Design review of a minibinder against a TIGR02444 family protein

The target is a TIGR02444 family protein from Alphaproteobacteria, or possibly one domain of it.

Target sequence: MNDNDKPEPVSKSPFWRFSIKFYGVAGVAPACIELQDQAGVDVNVLFFLLWNATERRALNADDVTKVENAIRPWREMTVVPLRSMRRALKSPPSVMTPEAAEGFRTRIKSAELEAERLQQEALYGVATSGTLGHPSPSPDQAAQDSFNSYQGVIGPFPPGPLQTILSAFASFKA

Starting binder sequence: MDLDDFSDEDLQKYLFLLIAWYDDGDENKPIDLSKLNEKDKKGVLFLFKRNFPDKYDEFFKNQ

The predicted pose of the binder on its target:
């Protein structure tokens, strides 16, 4: 039996559980939003780097590029357009009642959330299907090195939210 | 109350609602809780207070 035959409640994967618990840490969600808005960070990729770091695994720029190349088509096909539609539906045309537009917007939010979940499952599959990254002396060093690699691929991050994430990770994994 | 009091599925939903509220850009308007049941309302408020304590105090303290 191969992995493609398994049921899809992927919210139970170790990576998904890590992501949910970490995102709930005070200060993390606002910092992630700032990184997304200001630097184009994909929060799921960011958390993937941190999850690997819990196992003392650092990803170099080639590793991050492979991860980005693998997941970018899904993000561009689903997450990005759904988010854009969710935002646009805040201001529906006057022919639509506010109640009808908001009802539909709720459905779009649900689809966006599912697209994010599937992105997480795909990232977990990348981690389990091959060899990514290299050993690091500590989880914190791995996180720092992987974030440096990510900045090398997509550009520099604002230092405030970057430090917030690294500090939260240091306390979280302890 | 802590993160372990909620199922992963519930936390995912609540975090997404919080993130969507922030992304909507109406930072001076509270997150709309009027369509949530009491359990979901508690979960969203728990995460709101943890992540935006100043805004939580502004919007929900002394309701």
């Amino acid at each position: 039996m191969n992995d493609n035959d398994k049921p899809e409640p992927v919210s139970k994967s170790p990576f998904w559980r890590f992501s949910i618990k970490f995102y709930g840490v005070a200060g993390v969600a606002p910092a992630c939003i700032e990184l997304q808005d200001q630097a184009g960070v994909d929060v799921n990729v960011l958390f993937f780097l941190l999850w690997n770091a819990t196992e003392r695994r650092a990803l170099n720029a080639d590793d991050v590029t492979k991860v980005e190349n693998a997941i970018r088509p899904w993000r561009e096909m689903t997450v990005v357009p759904l988010r854009s539609m969710r935002r646009a539906l805040k201001s529906p045309p006057s022919v639509m009642t506010p109640e009808a537009a908001e009802g539909f917007r709720t459905r779009i939010k649900s689809a966006e959330l599912e697209a994010e979940r599937l992105q997480q499952e795909a990232l977990y599959g990348v981690a389990t299907s091959g060899t990514l990254g290299h050993p690091s002396p500590s989880p914190d060093q791995a996180a720092q090195d992987s974030f440096n690699s990510y900045q090398g691929v997509i550009g520099p991050f604002p230092p405030g939210p970057l430090q917030t994430i690294l500090s939260a990770f240091a306390s979280f994994k302890a | 109350m802590d993160l372990d009091d909620f199922s992963d599925e519930d936390l995912q939903k609540y975090l997404f609602l919080l993130i969507a509220w922030y992304d909507d850009g109406d930072e001076n308007k509270p997150i709309d809780l009027s369509k949530l049941n009491e359990k979901d309302k508690k979960g969203v408020l728990f995460l709101f207070k943890r992540n935006f304590p100043d805004k939580y105090d502004e919007f929900f303290k002394n309701q």

All structures and shifts in binding described here are predictions from a computational model, not experimental observations.

1. D8Y is expected to enhance affinity over the starting design. Asp8, in the binder's first helix, forms a salt bridge with target Arg17. Tyrosine gives up that charge pair and lies against target Trp16, Arg17, Ile20 and Lys21. The ring probably suits this patch because it covers both the hydrophobic residues and the nonpolar stems of the basic ones. This mutant becomes the baseline.

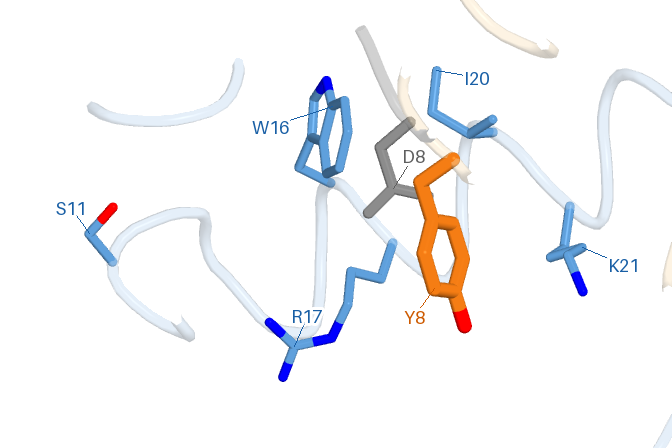
D8Y beside target Trp16, Arg17, Ile20 and Lys21, with the old side chain in gray, the new one in orange and target residues in blue. Throughout, dashed lines are the polar contacts of just the one model drawn; a bond that most other predictions lack is treated as absent in the text.

2. L11A/F16G/D24E ranks far lower than the baseline and is dropped. Binder Leu11 normally rests on target Ile20 and Lys21, binder Phe16 on target Lys109 and Leu113, and binder Asp24 pairs with target Arg86 and Arg105. The mutant cannot be placed reliably on the target, so its contacts are unknown. Removing two large hydrophobic side chains and putting glycine in a helix are plausible causes, though no change is isolated.

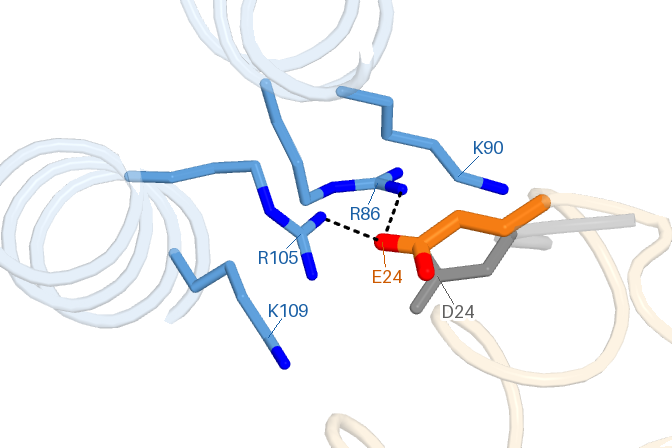
D24E with target Arg86, Lys90, Arg105 and Lys109.

3. Q12M/D32P/N51L is predicted to be strongly deleterious. In the binder's second helix, Asn51 hydrogen-bonds to the backbone of target Gly27 and contacts Pro30; leucine cannot make that bond and meets target Gly24 and Ala29 instead. Binder Met12 keeps target Trp16 but trades Ile20 for Leu113, while binder loop position 32 has no lasting contact before or after. Binder Leu11 and Leu15 also lose target Lys21 and Gly24, respectively. The missing hydrogen bond may contribute, as may a loop constrained by proline.

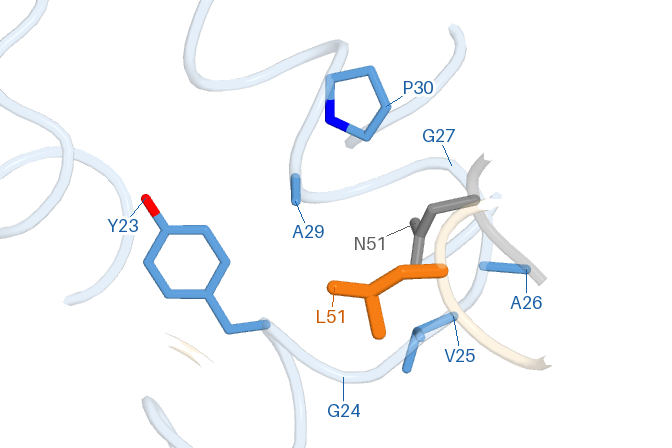
N51L near target Gly24, Gly27, Ala29 and Pro30.

4. E9N is predicted to be neutral, and the baseline stands. Glu9, in the binder's first helix, forms a salt bridge with target Lys12, whereas asparagine only grazes target Trp16. That charge pair seems to add little, as is common when water competes for the charged groups.

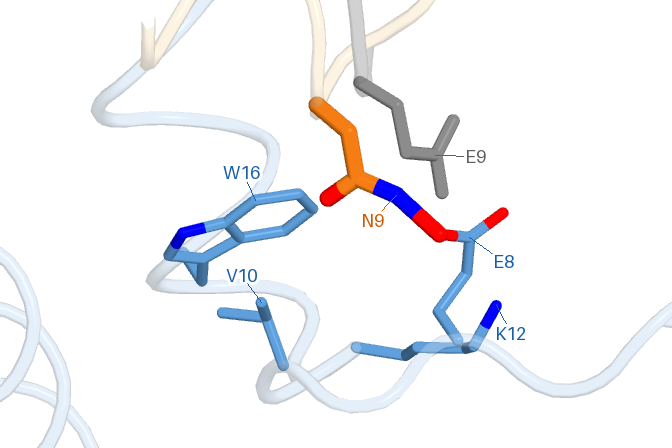
E9N with target Glu8, Val10, Lys12 and Trp16.

5. F16L is expected to reduce affinity. From the binder's first helix, Phe16 spans target Lys109 and Leu113, but leucine reaches only Leu113. Hydrophobic character alone appears insufficient here, and the broader ring probably helps by also covering the lysine's carbon chain. The binder keeps Phe16.

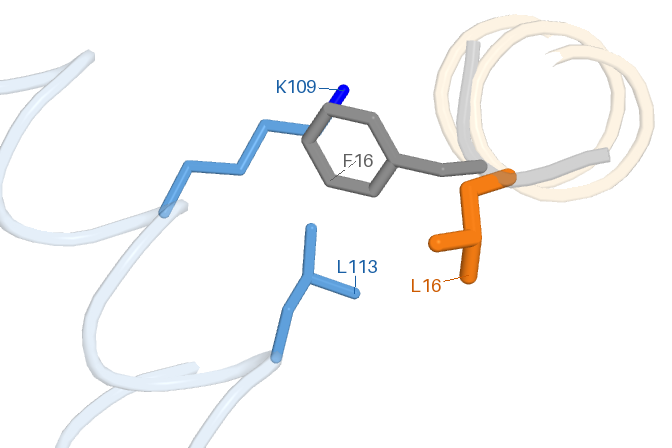
F16L next to target Lys109 and Leu113.

6. For L11F/F16W/D26T, the predicted effect is strongly negative. The mutant enlarges binder Leu11, which faces target Ile20 and Lys21, and binder Phe16, which faces target Lys109 and Leu113. It also replaces Asp26, a binder loop residue at the fringe of target Lys90. No dependable bound arrangement emerges, so there are no new contacts to explain the result. Crowding by the larger rings is one possibility.

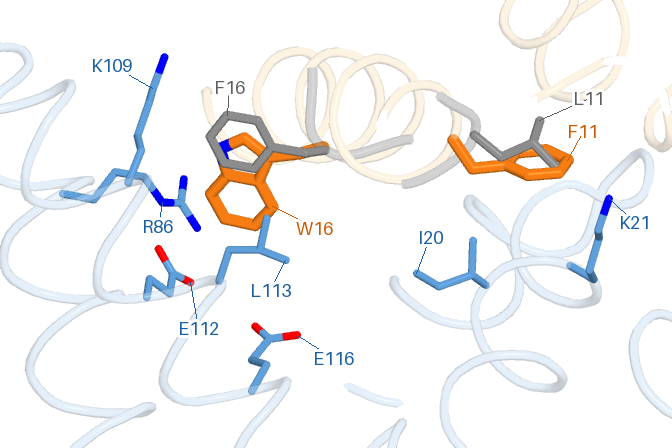
F16W and L11F among target Ile20, Lys21, Lys109, Glu112 and Leu113.

7. A20T is predicted to be beneficial. Ala20, in the binder's first helix, scarcely reaches target Lys109. Threonine sits against target Arg86 and Lys109 and hydrogen-bonds to the lysine. It appears to fill a small gap while offering a hydroxyl suited to these polar surroundings. The baseline now carries D8Y/A20T.

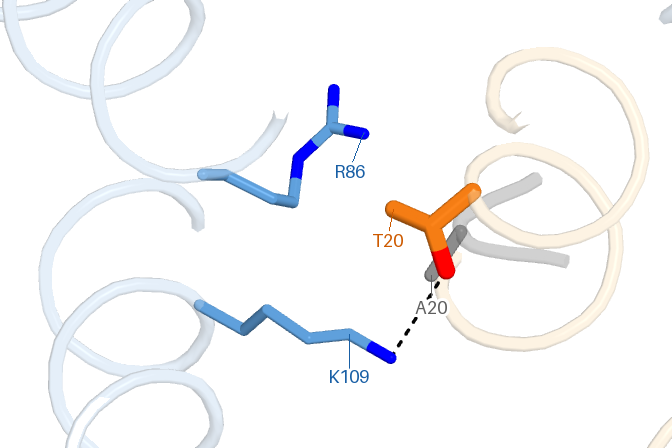
A20T with target Arg86 and Lys109.

8. Y8D, a return to the starting residue, ranks lower. Binder Asp8 forms salt bridges with target Arg17 and Lys21 and still touches Trp16, but lacks the tyrosine's contact with Ile20. Elsewhere, binder Leu3 gains a backbone hydrogen bond to target Lys21, and binder Glu9 loses a contact with target Trp16. The added polar interactions apparently do not make up for the ring's coverage, so Tyr8 stays.

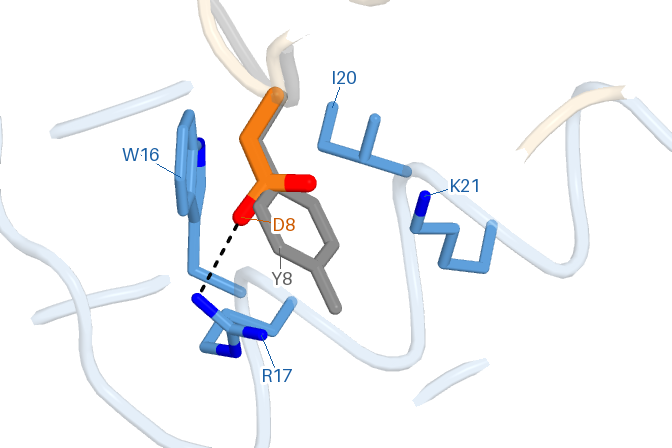
Y8D beside target Trp16, Arg17, Ile20 and Lys21.

9. Q12I/R50Q/F52L is expected to hurt considerably. Binder Ile12 meets the same target residues as glutamine: Trp16, Ile20 and Leu113. Binder Gln50 preserves the arginine's hydrogen bond to the target Gly24 backbone and adds contact with Ala26. At binder loop position 52, leucine only skims target Pro30, on which phenylalanine rests. Binder Tyr8 and Glu9 also lose target Trp16, and binder Phe16 loses target Glu112, suggesting a wider shift that cannot be traced to one change.

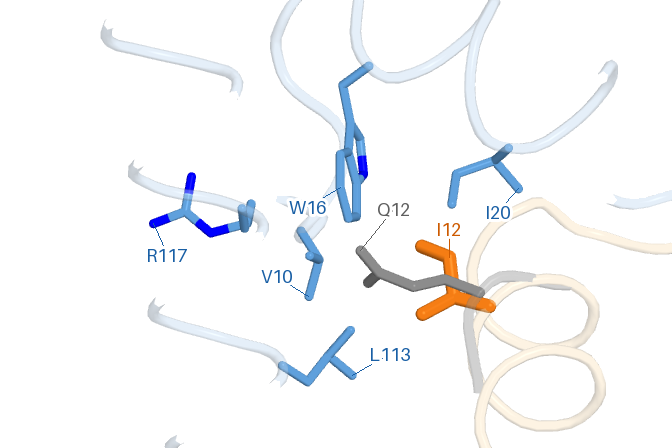
Q12I near target Trp16, Ile20 and Leu113.

10. D23Q ranks about level with the baseline and is not adopted on its own. Asp23, late in the binder's first helix, forms salt bridges with target Arg86 and Arg87 but lies close to the negatively charged target Asp37. Glutamine hydrogen-bonds to target Arg86 and contacts Ile33. Relief from repulsion may roughly offset the lost salt bridges.

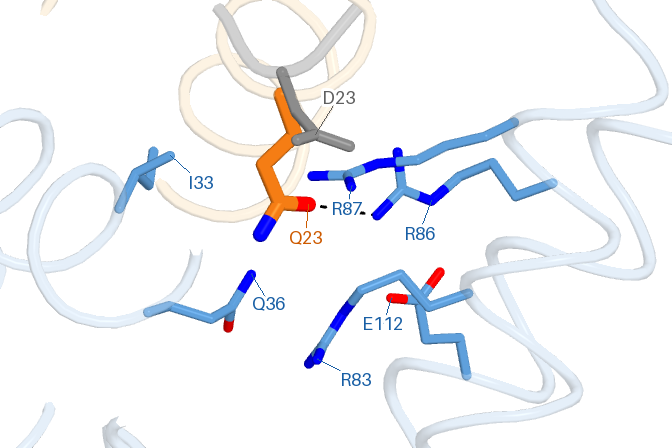
D23Q with target Ile33, Gln36, Arg86 and Arg87.

11. I19V is expected to leave affinity about the same. At this position in the binder's first helix, both isoleucine and valine nestle against target Tyr23 and Ile33. The extra carbon of isoleucine therefore seems dispensable. Ile19 remains in the baseline.

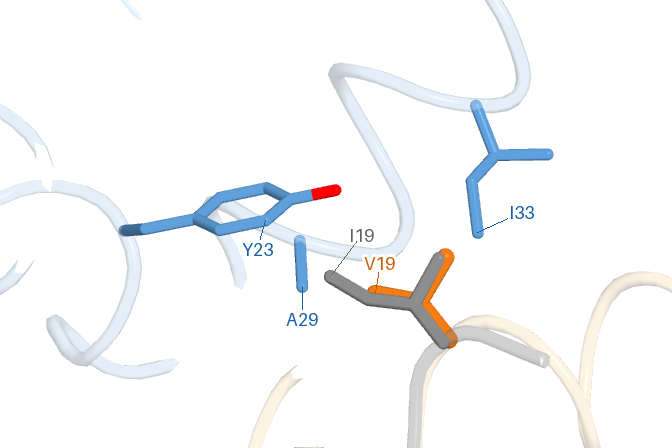
I19V beside target Tyr23, Ala29 and Ile33.

12. Y8D/E9I/T20Q is expected to reduce affinity sharply. Binder Asp8 touches target Trp16 and pairs with Arg17, but no longer covers Ile20 or Lys21. Binder Ile9 forfeits the salt bridge to target Lys12. Binder Gln20 stays against target Arg86 and Lys109, though its hydrogen bond goes to Glu112 instead of Lys109, and binder Phe16 loses that lysine. Y8D alone ranks lower by less, so the other changes probably add to the cost.

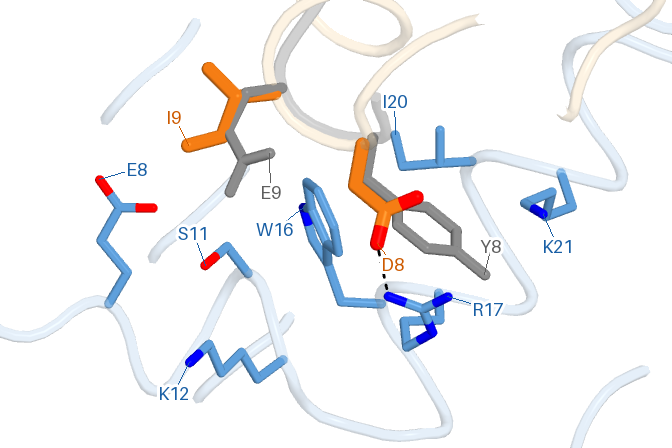
Y8D and E9I among target Lys12, Trp16, Arg17, Ile20 and Lys21.

13. Y22F/D24N/F52L ranks far lower. Binder Asn24 still touches target Lys90 and hydrogen-bonds to Arg86, but lacks the aspartate's salt bridges to Arg86 and Arg105 and its backbone hydrogen bond to Lys90. Binder Leu52 loses target Pro30, although binder Phe22 picks up that proline alongside target Ile33. Binder Thr20 also parts from target Lys109. Removing a negative charge from this basic patch is a plausible cause, but F52L could matter too.

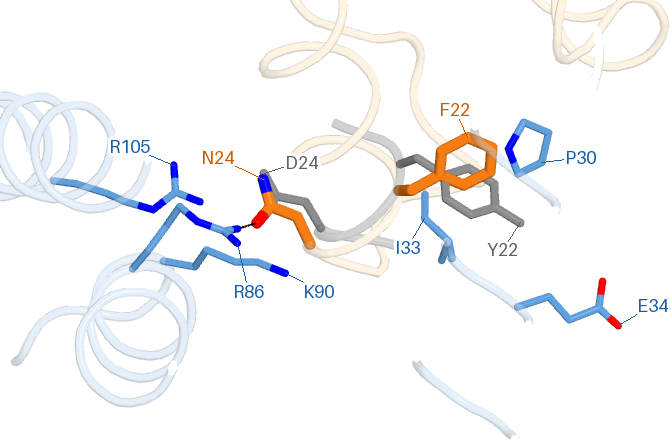
D24N and Y22F with target Pro30, Ile33, Arg86, Lys90 and Arg105.

14. N28D has a neutral predicted effect and is not carried forward. Neither asparagine nor aspartate at this binder loop position engages the target consistently. Binder Glu9 loses its contact with target Trp16, at no evident cost.

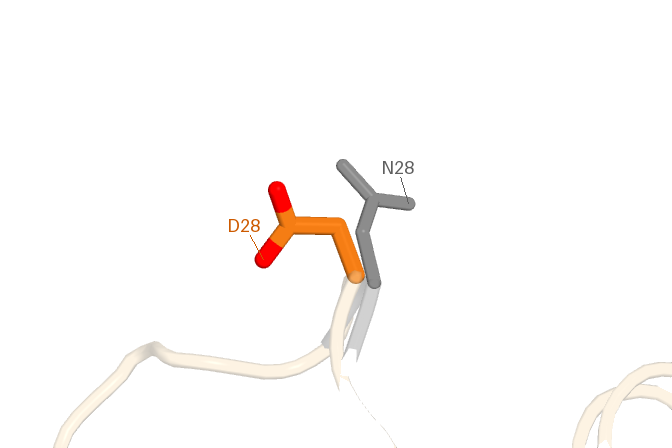
N28D, with no target residue near enough to show.

15. Y22K/D23Q/N51Q is expected to enhance affinity. Binder Asn51 hydrogen-bonds to the target backbone only at Gly27, whereas the longer Gln51 finds backbone partners across target Tyr23, Gly24, Val25, Gly27, Val28 and Ala29, presumably not all at once. It also lies against target Ala26, Ala29 and Pro30. Binder Lys22 keeps the tyrosine's contact with target Ile33, and binder Gln23 hydrogen-bonds to target Arg86 and, through its backbone, to Arg87. Since D23Q alone is predicted to be neutral, the amide's fit into the target loop is an attractive explanation, but no mutant separates N51Q from Y22K. All three changes enter the baseline.

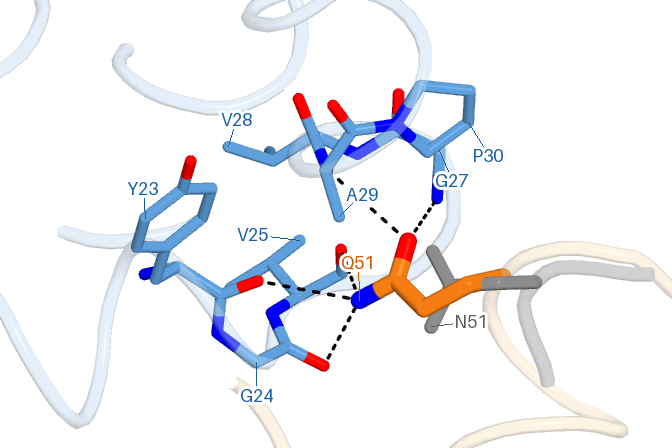
N51Q with target Tyr23, Gly24, Val25, Gly27, Val28, Ala29 and Pro30.

16. L3F/L11F/L17I is predicted to be deleterious. In the binder's opening loop, Phe3 meets target Lys21 rather than Gly24, while binder Phe11 keeps target Ile20 but loses Lys21. Binder Ile17 gives up a marginal contact with target Lys109. The salt bridge from binder Asp4 to target Lys21 disappears, as does the contact of binder Leu15 with target Gly24, though binder Gln23 gains target Ile33. The bulkier rings may disturb the fit around target Lys21.

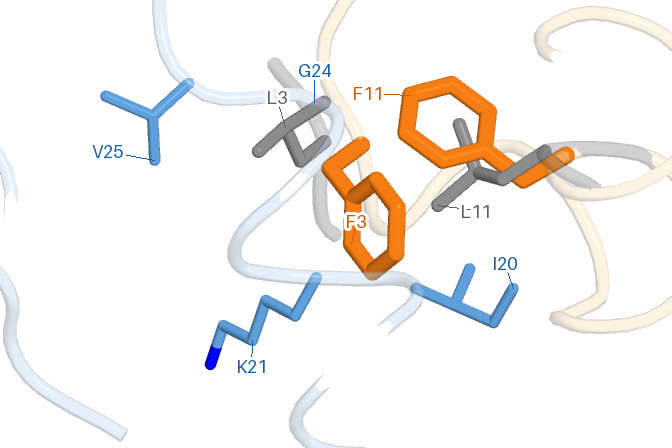
L3F and L11F near target Ile20, Lys21, Gly24 and Val25.

17. Y8D, made on the current baseline, again has a negative predicted effect. Binder Asp8 pairs with target Arg17 and this time touches both Trp16 and Ile20, but loses Lys21. The tyrosine's advantage thus seems to lie in covering the whole patch rather than in any single partner, and it is retained.

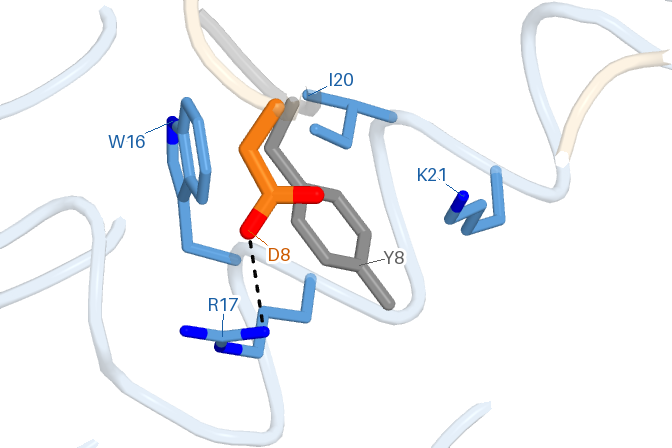
Y8D with target Trp16, Arg17, Ile20 and Lys21.

18. I19V is once more predicted to be neutral. Binder Val19 preserves the isoleucine's contacts with target Tyr23 and Ile33, which suggests that either branched side chain serves, even with new neighbours at binder positions 22 and 23. The baseline keeps Ile19.

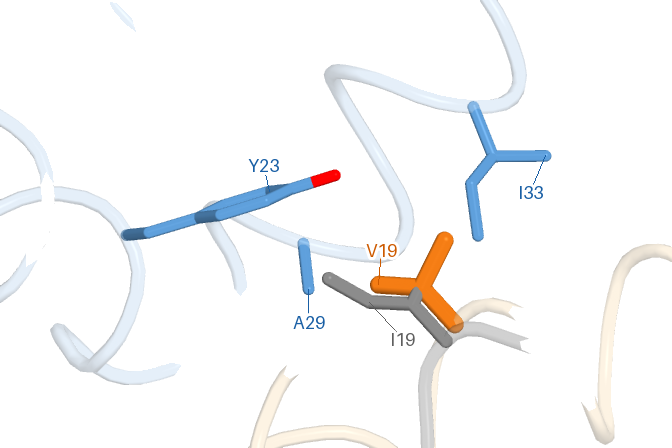
I19V near target Tyr23, Ala29 and Ile33.

19. N37S ranks about the same as the baseline and is not adopted. This binder loop position makes no persistent contact with the target as either asparagine or serine, consistent with a site outside the interface.

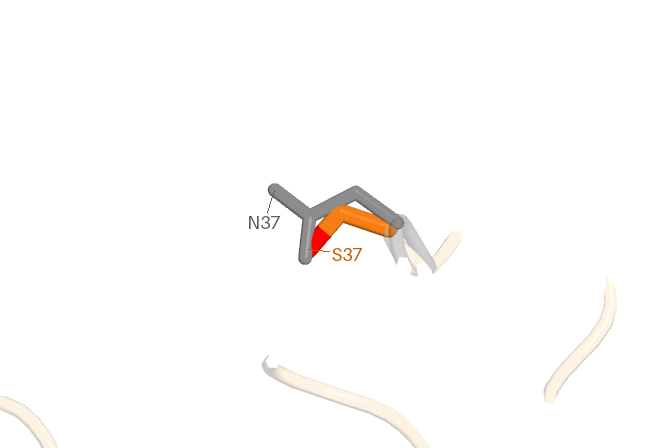
N37S, with no target residue within drawing range.

The best design overall is mutant 15, which carries D8Y/A20T/Y22K/D23Q/N51Q relative to the start. It ranks far higher than the starting design, and its interface is predicted with confidence.

Final binder sequence: MDLDDFSYEDLQKYLFLLITWKQDGDENKPIDLSKLNEKDKKGVLFLFKRQFPDKYDEFFKNQ

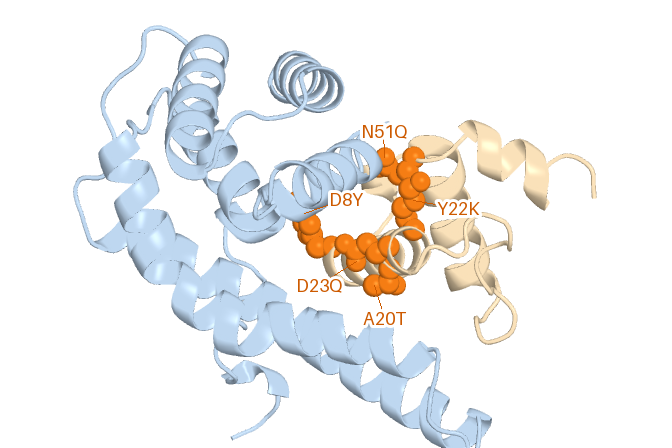
The whole final complex, with the target in pale blue, the binder in pale orange and side chains that differ from the start as orange spheres.

Against this target, the predictions favor a binder helix with a largely nonpolar face that ends in polar groups. Single changes give the firmest guidance: tyrosine over aspartate at binder position 8, covering target Trp16, Arg17, Ile20 and Lys21; phenylalanine over leucine at 16, spanning target Lys109 and Leu113; and threonine over alanine at 20, reaching target Arg86 and Lys109. Binder Leu11, Gln12 and Leu15 fill out this face, along with either isoleucine or valine at 19.

Evidence for the remaining preferences comes mostly from combined changes and is less certain. At the target's basic patch of Arg86, Arg87, Lys90 and Arg105, the predictions favor keeping binder Asp24, while position 23 accepts aspartate or glutamine. Around the target loop from Val25 to Gly27, they favor binder Gln51 as a partner for backbone hydrogen bonds, flanked by Arg50 at target Gly24 and Phe52 on target Pro30. Binder positions 9, 28 and 37 tolerate the polar replacements tried.

The predictions argue against trading the ring at binder position 8 for a salt bridge or shrinking the one at 16. More tentatively, they disfavor alanine or phenylalanine at 11, tryptophan at 16, nonpolar replacements at 12 or 51, and replacing binder Asp24 or Phe52.